Researcher: What does the starting design, a 94-residue minibinder, look like on its target, the bacterial ribonuclease VapC?

Target: MILETSALVAVLTGEPERTELLNRMQEAASLRMSTGSYLECAIVVDGRRDPVLSRQLDTLLDVLGVELVPVDARQAHIARRAYADFGRGSGHAARLNFGDCFGYALASVTGEPLLFKGSGFARTDVRRAGLPPSEDIDADGSDGGGG

Starting design: DLEERKKKMKEILEKYREKIVKAAKEDFPDEAERIVNEAIEKVAKKVEESDDEVVILKIRVFDKNGRPVEFGFFLDKNVLAVRKIVDGKAIAVK

A model of the two together, with the target as the first chain:
């Protein structure tokens, strides 16, 4: 299972989806994260200016043994295509940002599902690690109209 | 509400006891129940001592050859995520 920024932020900050995301993580055989996604997640978390939360990011990855996978050239080529196809400015409704492309790329090379929150990745061809559809109300924080 | 949260966290921890014992038997065939009882007591103690909504900690145990086996816990009132870590590799506890 590939972890990306939106999932980890939700877990760390106690968003409503935390319990479901943790259940998915517990059920997974392995937990992996792109080093690009890690940096993006760290920037988001550290930007809250909460030193306890910042320490909890690294503690979470440590206690659950999340493997940080380096970005290689193959992943960079896939990330480039993902941004061209689904990125901001592509005309596609997914509107992935720069950081989203690392999670996309790692999921693609490994064939593993991606654990995410929100609607952007859901509009791509990435395989989702599976939030139940009955929990999907207008409380999704993504602005699908922005794309 | 704090005392109810702590109670729920301890109940979830107990729910996973048998799964953790099964995982521990792979590395500690004769001692798994004792080791897991001690680990669960440490996590439960952290739950009692902390007012936080989550308890996050890793417990290290050494086998007869001095090799570390670790159990990582991420616990809230609704769910436990737990891993066994051997040689830097995390193994799901199912």
């Amino acid at each position: 299972m590939i972890l990306e920024t939106s999932a980890l932020v939700a877990v760390l900050t106690g968003e409503p989806e935390r319990t479901e995301l943790l259940n998915r993580m517990q059920e997974a055989a392995s937990l992996r994260m792109s080093t690009g996604s890690y940096l993006e997640c760290a920037i988001v978390v550290d930007g809250r200016r909460d030193p306890v939360l910042s320490r909890q990011l690294d503690t979470l990855l440590d206690v659950l043994g999340v493997e940080l996978v380096p970005v290689d050239a193959r992943q960079a080529h896939i990330a480039r295509r993902a941004y061209a196809d689904f990125g901001r400015g592509s005309g596609h409704a997914a509107r992935l940002n720069f950081g989203d492309c690392f999670g996309y790329a790692l999921a693609s090379v490994t064939g593993e599902p991606l654990l995410f929150k929100g609607s952007g990745f859901a509009r791509t061809d990435v395989r989702r690690a599976g939030l139940p559809p009955s929990e999907d109300i207008d409380a999704d924080g993504s602005d699908g109209g922005g794309g | 509400d704090l005392e109810e949260r702590k109670k729920k966290m301890k109940e979830i921890l107990e729910k996973y006891r048998e799964k953790i014992v099964k995982a521990a038997k792979e590395d500690f065939p004769d001692e798994a129940e004792r080791i897991v009882n001690e680990a669960i007591e440490k996590v439960a103690k952290k739950v009692e001592e902390s007012d936080d909504e989550v308890v996050i900690l890793k417990i290290r145990v050494f086998d007869k050859n001095g090799r570390p086996v670790e159990f990582g816990f991420f616990l809230d009132k609704n769910v436990l995520a737990v891993r066994k870590i051997v040689d830097g590799k995390a193994i799901a506890v199912k």

Modeller: Every structure and effect here comes from a computer prediction of the interface, not from measurement. The binder lays its strands across the target's helices. Its Ile56, Phe74, Val79 and Ala81 cover a hydrophobic patch that includes target Leu22, Leu60, Val63 and Leu64. Around it, binder Glu53 and Asp76 form salt bridges with target Arg18, and binder Lys58 with target Asp62. Binder Arg83 hydrogen-bonds to the target backbone at Met25 and Ala28.

Researcher: What happens with L2I, N78D and V79G together?

Modeller: They are expected to hurt badly. Binder Val79 rested against target Thr19, Leu22 and Asn23, and glycine gives that up. Binder Asp78 still touches Thr19 but lacks the asparagine's hydrogen bond, while position 2 lies off the interface. The blame can't be assigned to one swap, and the starting design remains the current lead.

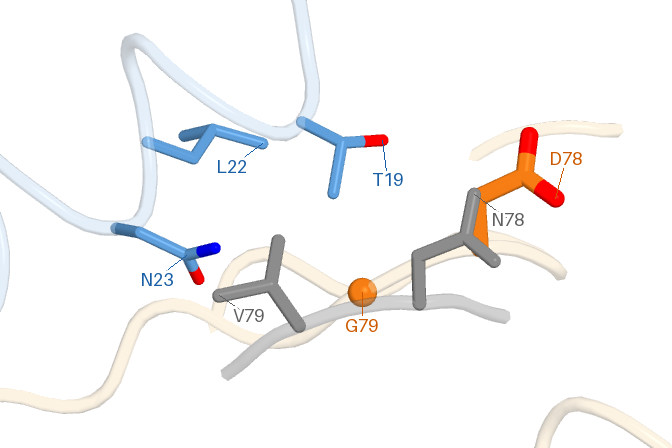
Binder swaps V79G and N78D near target Thr19, Leu22 and Asn23, with old side chains gray, new ones orange and target residues blue. Each close-up shows one of several predicted models, with close polar atoms joined by dashes; the text follows the consensus of the predictions, so the two can differ.

Researcher: And E53M, F74L and A90I?

Modeller: This candidate is also expected to hurt a lot. Binder Met53 lies against target Arg18 but cannot pair with its charge. Binder Leu74 loses the ring's reach to target Val11, though it picks up Val63 and Leu64. The bulkier Ile90 meets target Gly65, as alanine did.

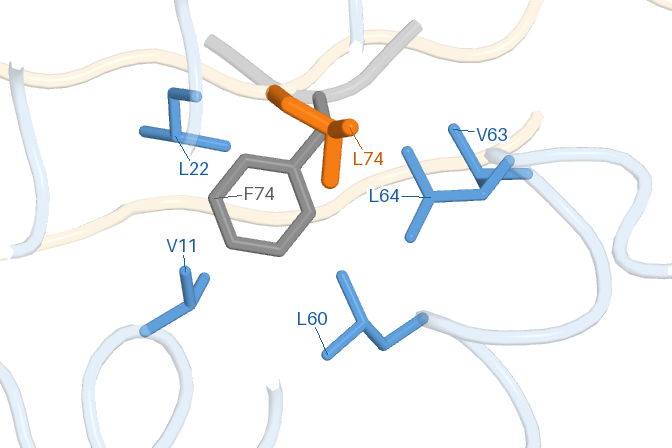
F74L among target Val11, Leu22, Leu60, Val63 and Leu64.

Researcher: How about V79G with I20L and V93I?

Modeller: That is expected to hurt. Binder Gly79 again loses its packing, and position 93 drops its backbone hydrogen bond to target Gln26. Binder position 20 has no lasting contact either way.

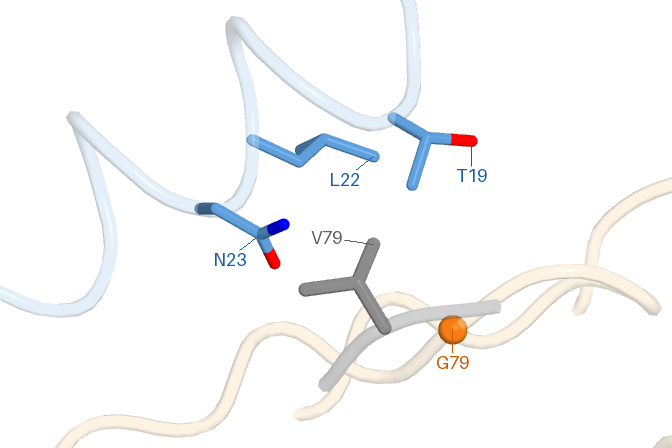
V79G beside target Thr19, Leu22 and Asn23.

Researcher: What do E53W, I56N and D76S do?

Modeller: They are expected to hurt severely. The acids that paired with target Arg18 are gone: binder Trp53 merely leans on it, and Ser76 falls out of contact. Binder Asn56 also puts a polar amide against target Thr59 and Val63. Lost charge pairing is a plausible cause, though it isn't isolated.

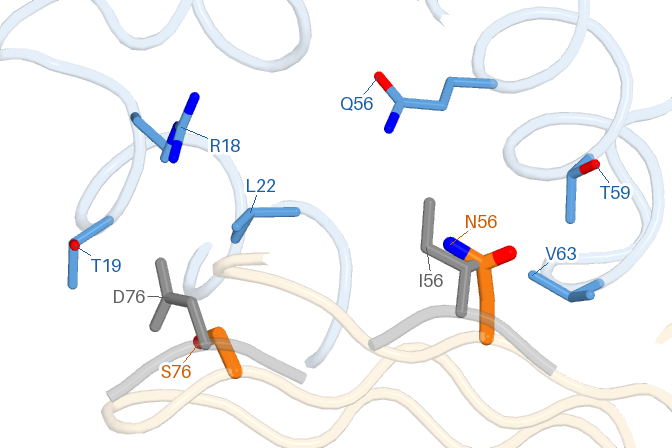
I56N and D76S with target Arg18, Gln56, Thr59 and Val63.

Researcher: And L57E alone?

Modeller: Little change is expected. Leucine and glutamate both only graze target Val63, which may be why a charge is tolerated. The salt bridge from binder Asp76 to target Arg18 disappears at no evident cost.

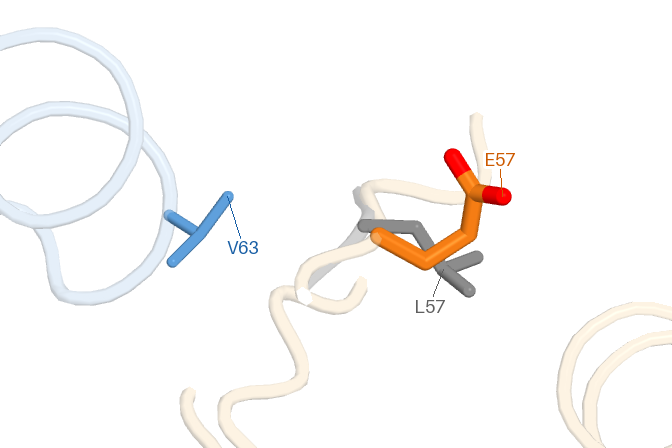
L57E near target Val63.

Researcher: What about E53R, F73D and R83H?

Modeller: Expect them to hurt greatly, with no reliable placement of the binder. Arg53 would bring a like charge toward target Arg18, Asp73 puts an acid in place of a strand's aromatic ring, and His83 is probably too short for the arginine's bonds to the target backbone. Those are inferences from the earlier pose.

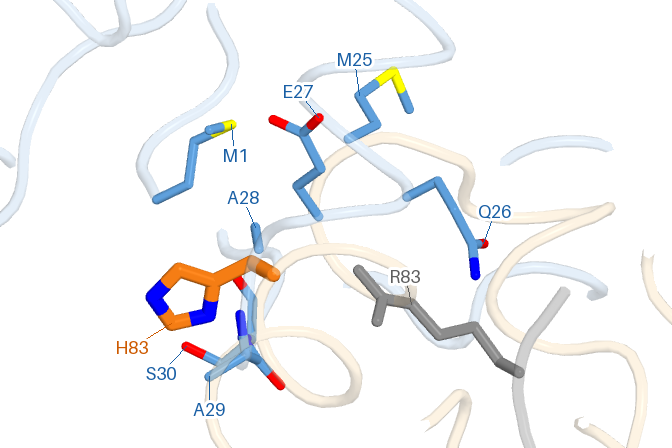
R83H laid onto the earlier design's pose, near target Met25, Gln26 and Ala28.

Researcher: How does A90T fare?

Modeller: It is expected to hurt considerably. Binder Thr90 keeps alanine's contact with target Gly65 and adds a hydrogen bond to its backbone, while binder Ala81 loses target Leu64. The contacts don't readily explain so large a drop, although the branched side chain might nudge the sheet.

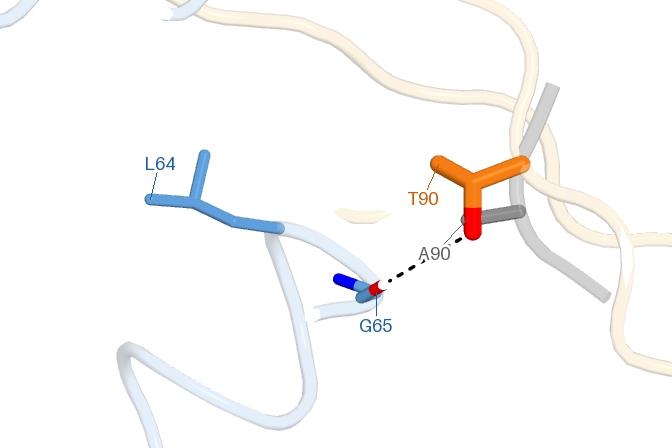
A90T beside target Leu64 and Gly65.

Researcher: And V79S?

Modeller: It should make about no difference. Binder Ser79 only brushes target Thr19, Leu22 and Asn23, while binder Val54 gains target Arg18 and binder Phe74 gains target Leu64. Valine's packing thus seems dispensable. The glycine candidates may have suffered from a floppier strand or from their other swaps.

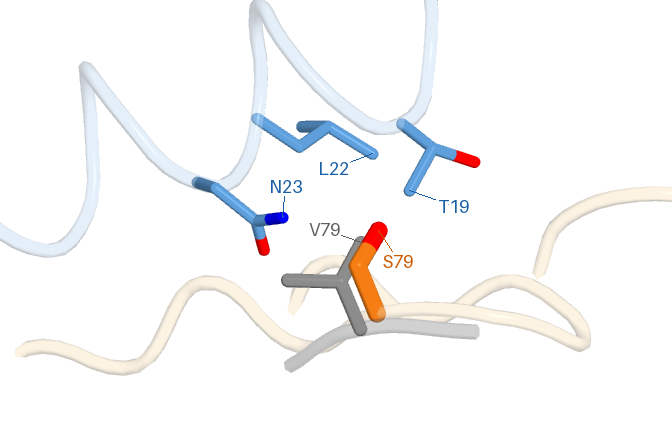
V79S facing target Thr19, Leu22 and Asn23.

Researcher: What comes of N78Q, R83F and A92I?

Modeller: The set is expected to hurt heavily, and the binder has no dependable pose. Its Phe83 could not make arginine's side-chain hydrogen bonds. Its Gln78 and Ile92 add bulk near target Thr19 and Ala28 respectively, and might contribute too.

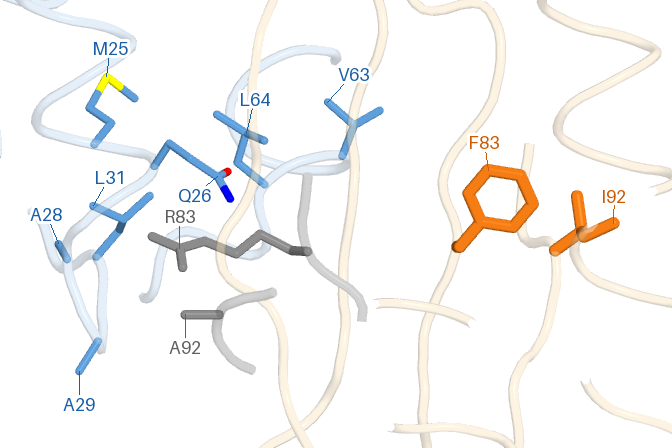
R83F and A92I laid onto the earlier design's pose, with target Met25, Ala28, Ala29, Leu31 and Leu64.

Researcher: What about F73H by itself?

Modeller: That swap is expected to hurt sharply, leaving the binder's placement uncertain. Its Phe73 hardly reached target Val63, so lost contact explains little. The ring may instead support the binder's own fold, which would also fit the aspartate candidate.

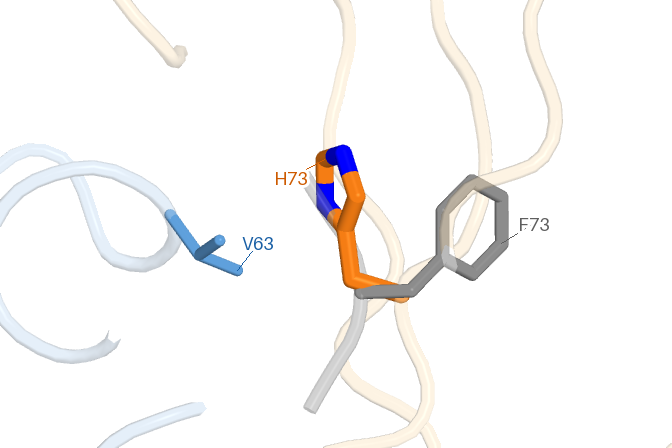
F73H near target Val63.

Researcher: And G72S next door?

Modeller: It too is expected to hurt badly, with no trustworthy pose. Binder Gly72 only skimmed target Val63. Perhaps there is no room for a side chain, but the contacts don't settle that.

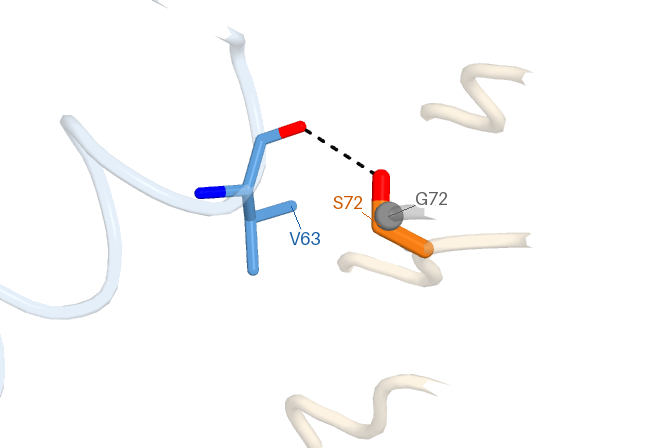
G72S near target Val63.

Researcher: How do F74V, R83Y and A92S turn out?

Modeller: They are expected to hurt. Binder Val74 keeps target Leu22 and Leu60 but loses Val11. Binder Tyr83 sits on target Val63 and Leu64, without arginine's bonds to the backbone. A new hydrogen bond from binder Ser92 to the backbone of target Gln26 apparently doesn't compensate.

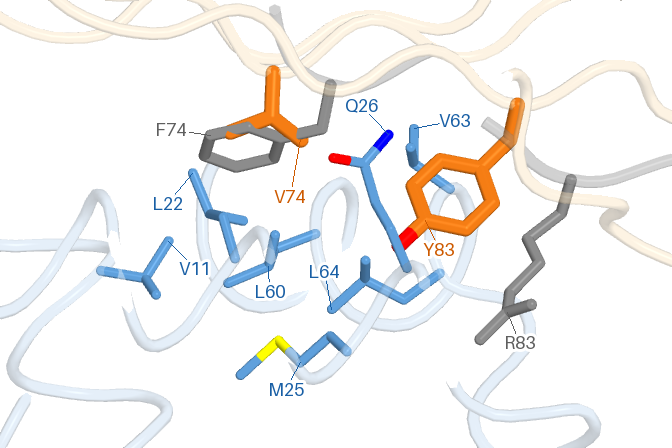
R83Y and F74V with target Val11, Leu22, Met25, Leu60, Val63 and Leu64.

Researcher: What does A90S do?

Modeller: It is expected to help, and this candidate becomes the current lead. Binder Ser90 stays against target Gly65 and hydrogen-bonds to the backbone of Leu64. Binder Ala81, Arg83 and Ile85 gain contacts with target Leu22, Gln26 and Gly65 respectively, though others fade, including binder Glu53's salt bridge. Given threonine's result, this spot seems to suit a hydroxyl without a branch.

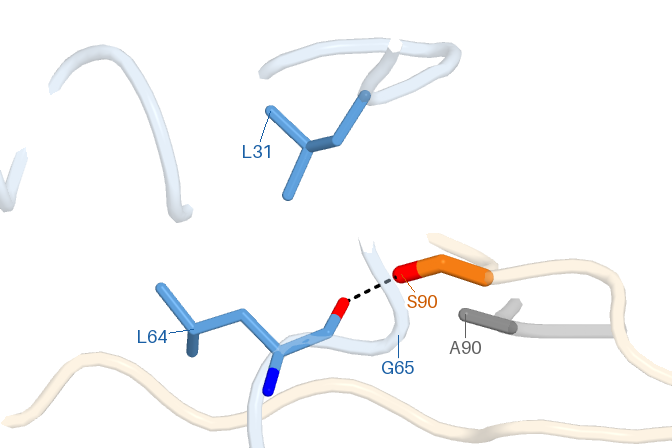
A90S beside target Leu31, Leu64 and Gly65.

Researcher: With Ser90 carried forward, what about R83L?

Modeller: A large setback: it is expected to hurt. Binder Leu83 still touches target Leu64 but loses Leu31 and the hydrogen bonds to the backbone of Met25, Gln26 and Ala28. This swap isolates the arginine, whose long side chain probably satisfies carbonyls exposed where the target helix ends.

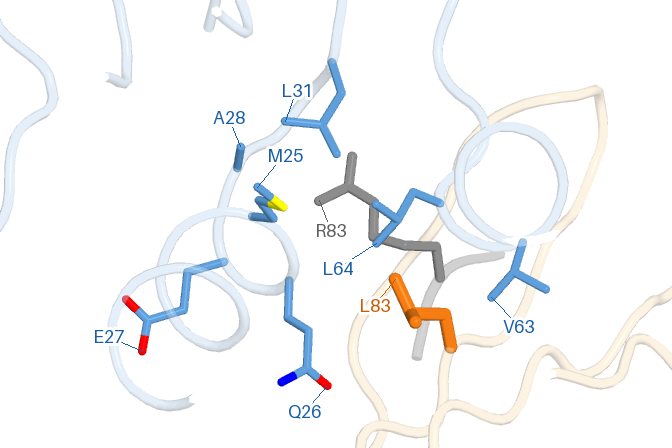
R83L with target Met25, Gln26, Ala28, Leu31 and Leu64.

Researcher: And K19R, I56E and A81V?

Modeller: Together they are expected to help, and all join Ser90 in the current lead. Binder Ala81 touched only target Leu22, whereas valine also reaches Met25, Gln26 and Leu64, plausibly filling a gap between the helices. Binder Glu56 keeps target Thr59, leaves Val63 and hydrogen-bonds to the backbone of Leu60. Binder position 19 stays off the interface. No single swap can take the credit.

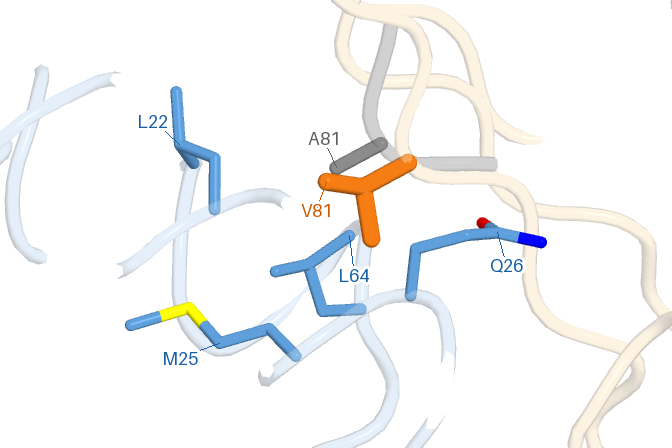
A81V among target Leu22, Met25, Gln26 and Leu64.

Researcher: From there, what about K58F, V81Y and V93Q?

Modeller: They are expected to hurt greatly, and no convincing pose emerges. Binder Phe58 cannot keep lysine's salt bridge to target Asp62, and Tyr81 may overfill valine's space. Whether binder Gln93 could retain the backbone bond to target Gln26 is unclear.

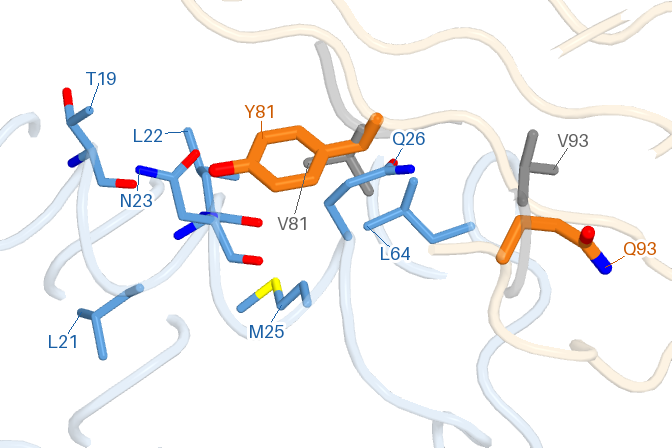
V81Y and V93Q laid onto the earlier design's pose, near target Leu22, Met25, Gln26 and Leu64.

Researcher: And K58R, V81L and V82N?

Modeller: This candidate is expected to hurt a great deal. Yet binder Arg58 still pairs with target Asp62, Leu81 meets the same residues as valine, and Asn82 keeps the backbone bond to target Gln26. Binder Tyr16 and Ser90 lose their packing against target Gln26 and Leu31 respectively. Larger side chains might prop the surfaces apart, but the contacts explain little.

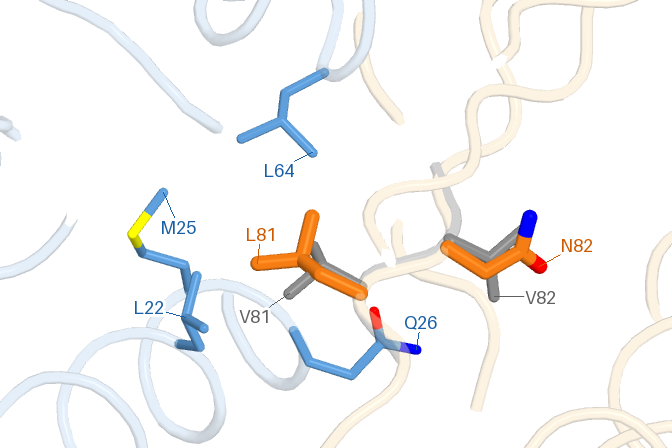
V81L and V82N with target Leu22, Met25, Gln26 and Leu64.

Researcher: Which design is best overall?

Modeller: The one carrying K19R, I56E, A81V and A90S. It is predicted to be far better than the start, with a confidently modelled interface.

Final design: DLEERKKKMKEILEKYRERIVKAAKEDFPDEAERIVNEAIEKVAKKVEESDDEVVELKIRVFDKNGRPVEFGFFLDKNVLVVRKIVDGKSIAVK

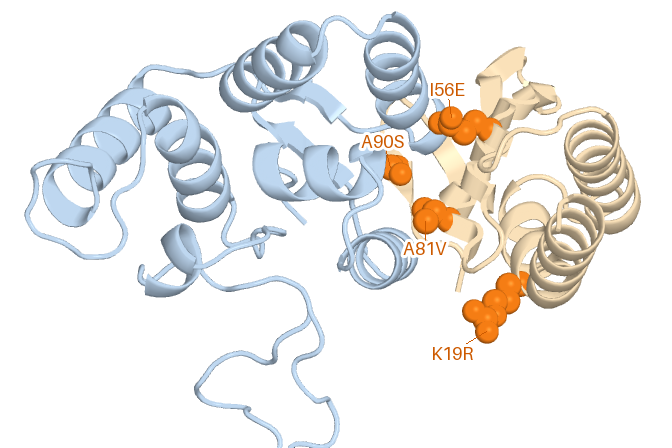
The whole final complex, with the target pale blue, the binder pale orange and side chains that differ from the start as orange spheres.

Researcher: So what does this target want from a binder?

Modeller: The predictions favor a sheet covering target Leu22, Leu60 and Leu64, with an aromatic ring at binder position 74 and a compact valine at 81. The clearest preferences are binder Arg83, bonding to the target backbone at the helix end, and a small, unbranched Ser90 beside target Leu64 and Gly65. At the rim, the best design pairs its Lys58 with target Asp62 and its Asp76 with target Arg18, and sets its Glu56 against target Thr59. Support for those residues, as for 74 and 81, comes only from combined swaps.

The predictions disfavor replacing binder Arg83, disturbing Gly72 or Phe73, and branching at 90. More tentatively, they disfavor glycine at 79 and anything larger than valine at 81. Glutamate at 57 and serine at 79 appear to be tolerated.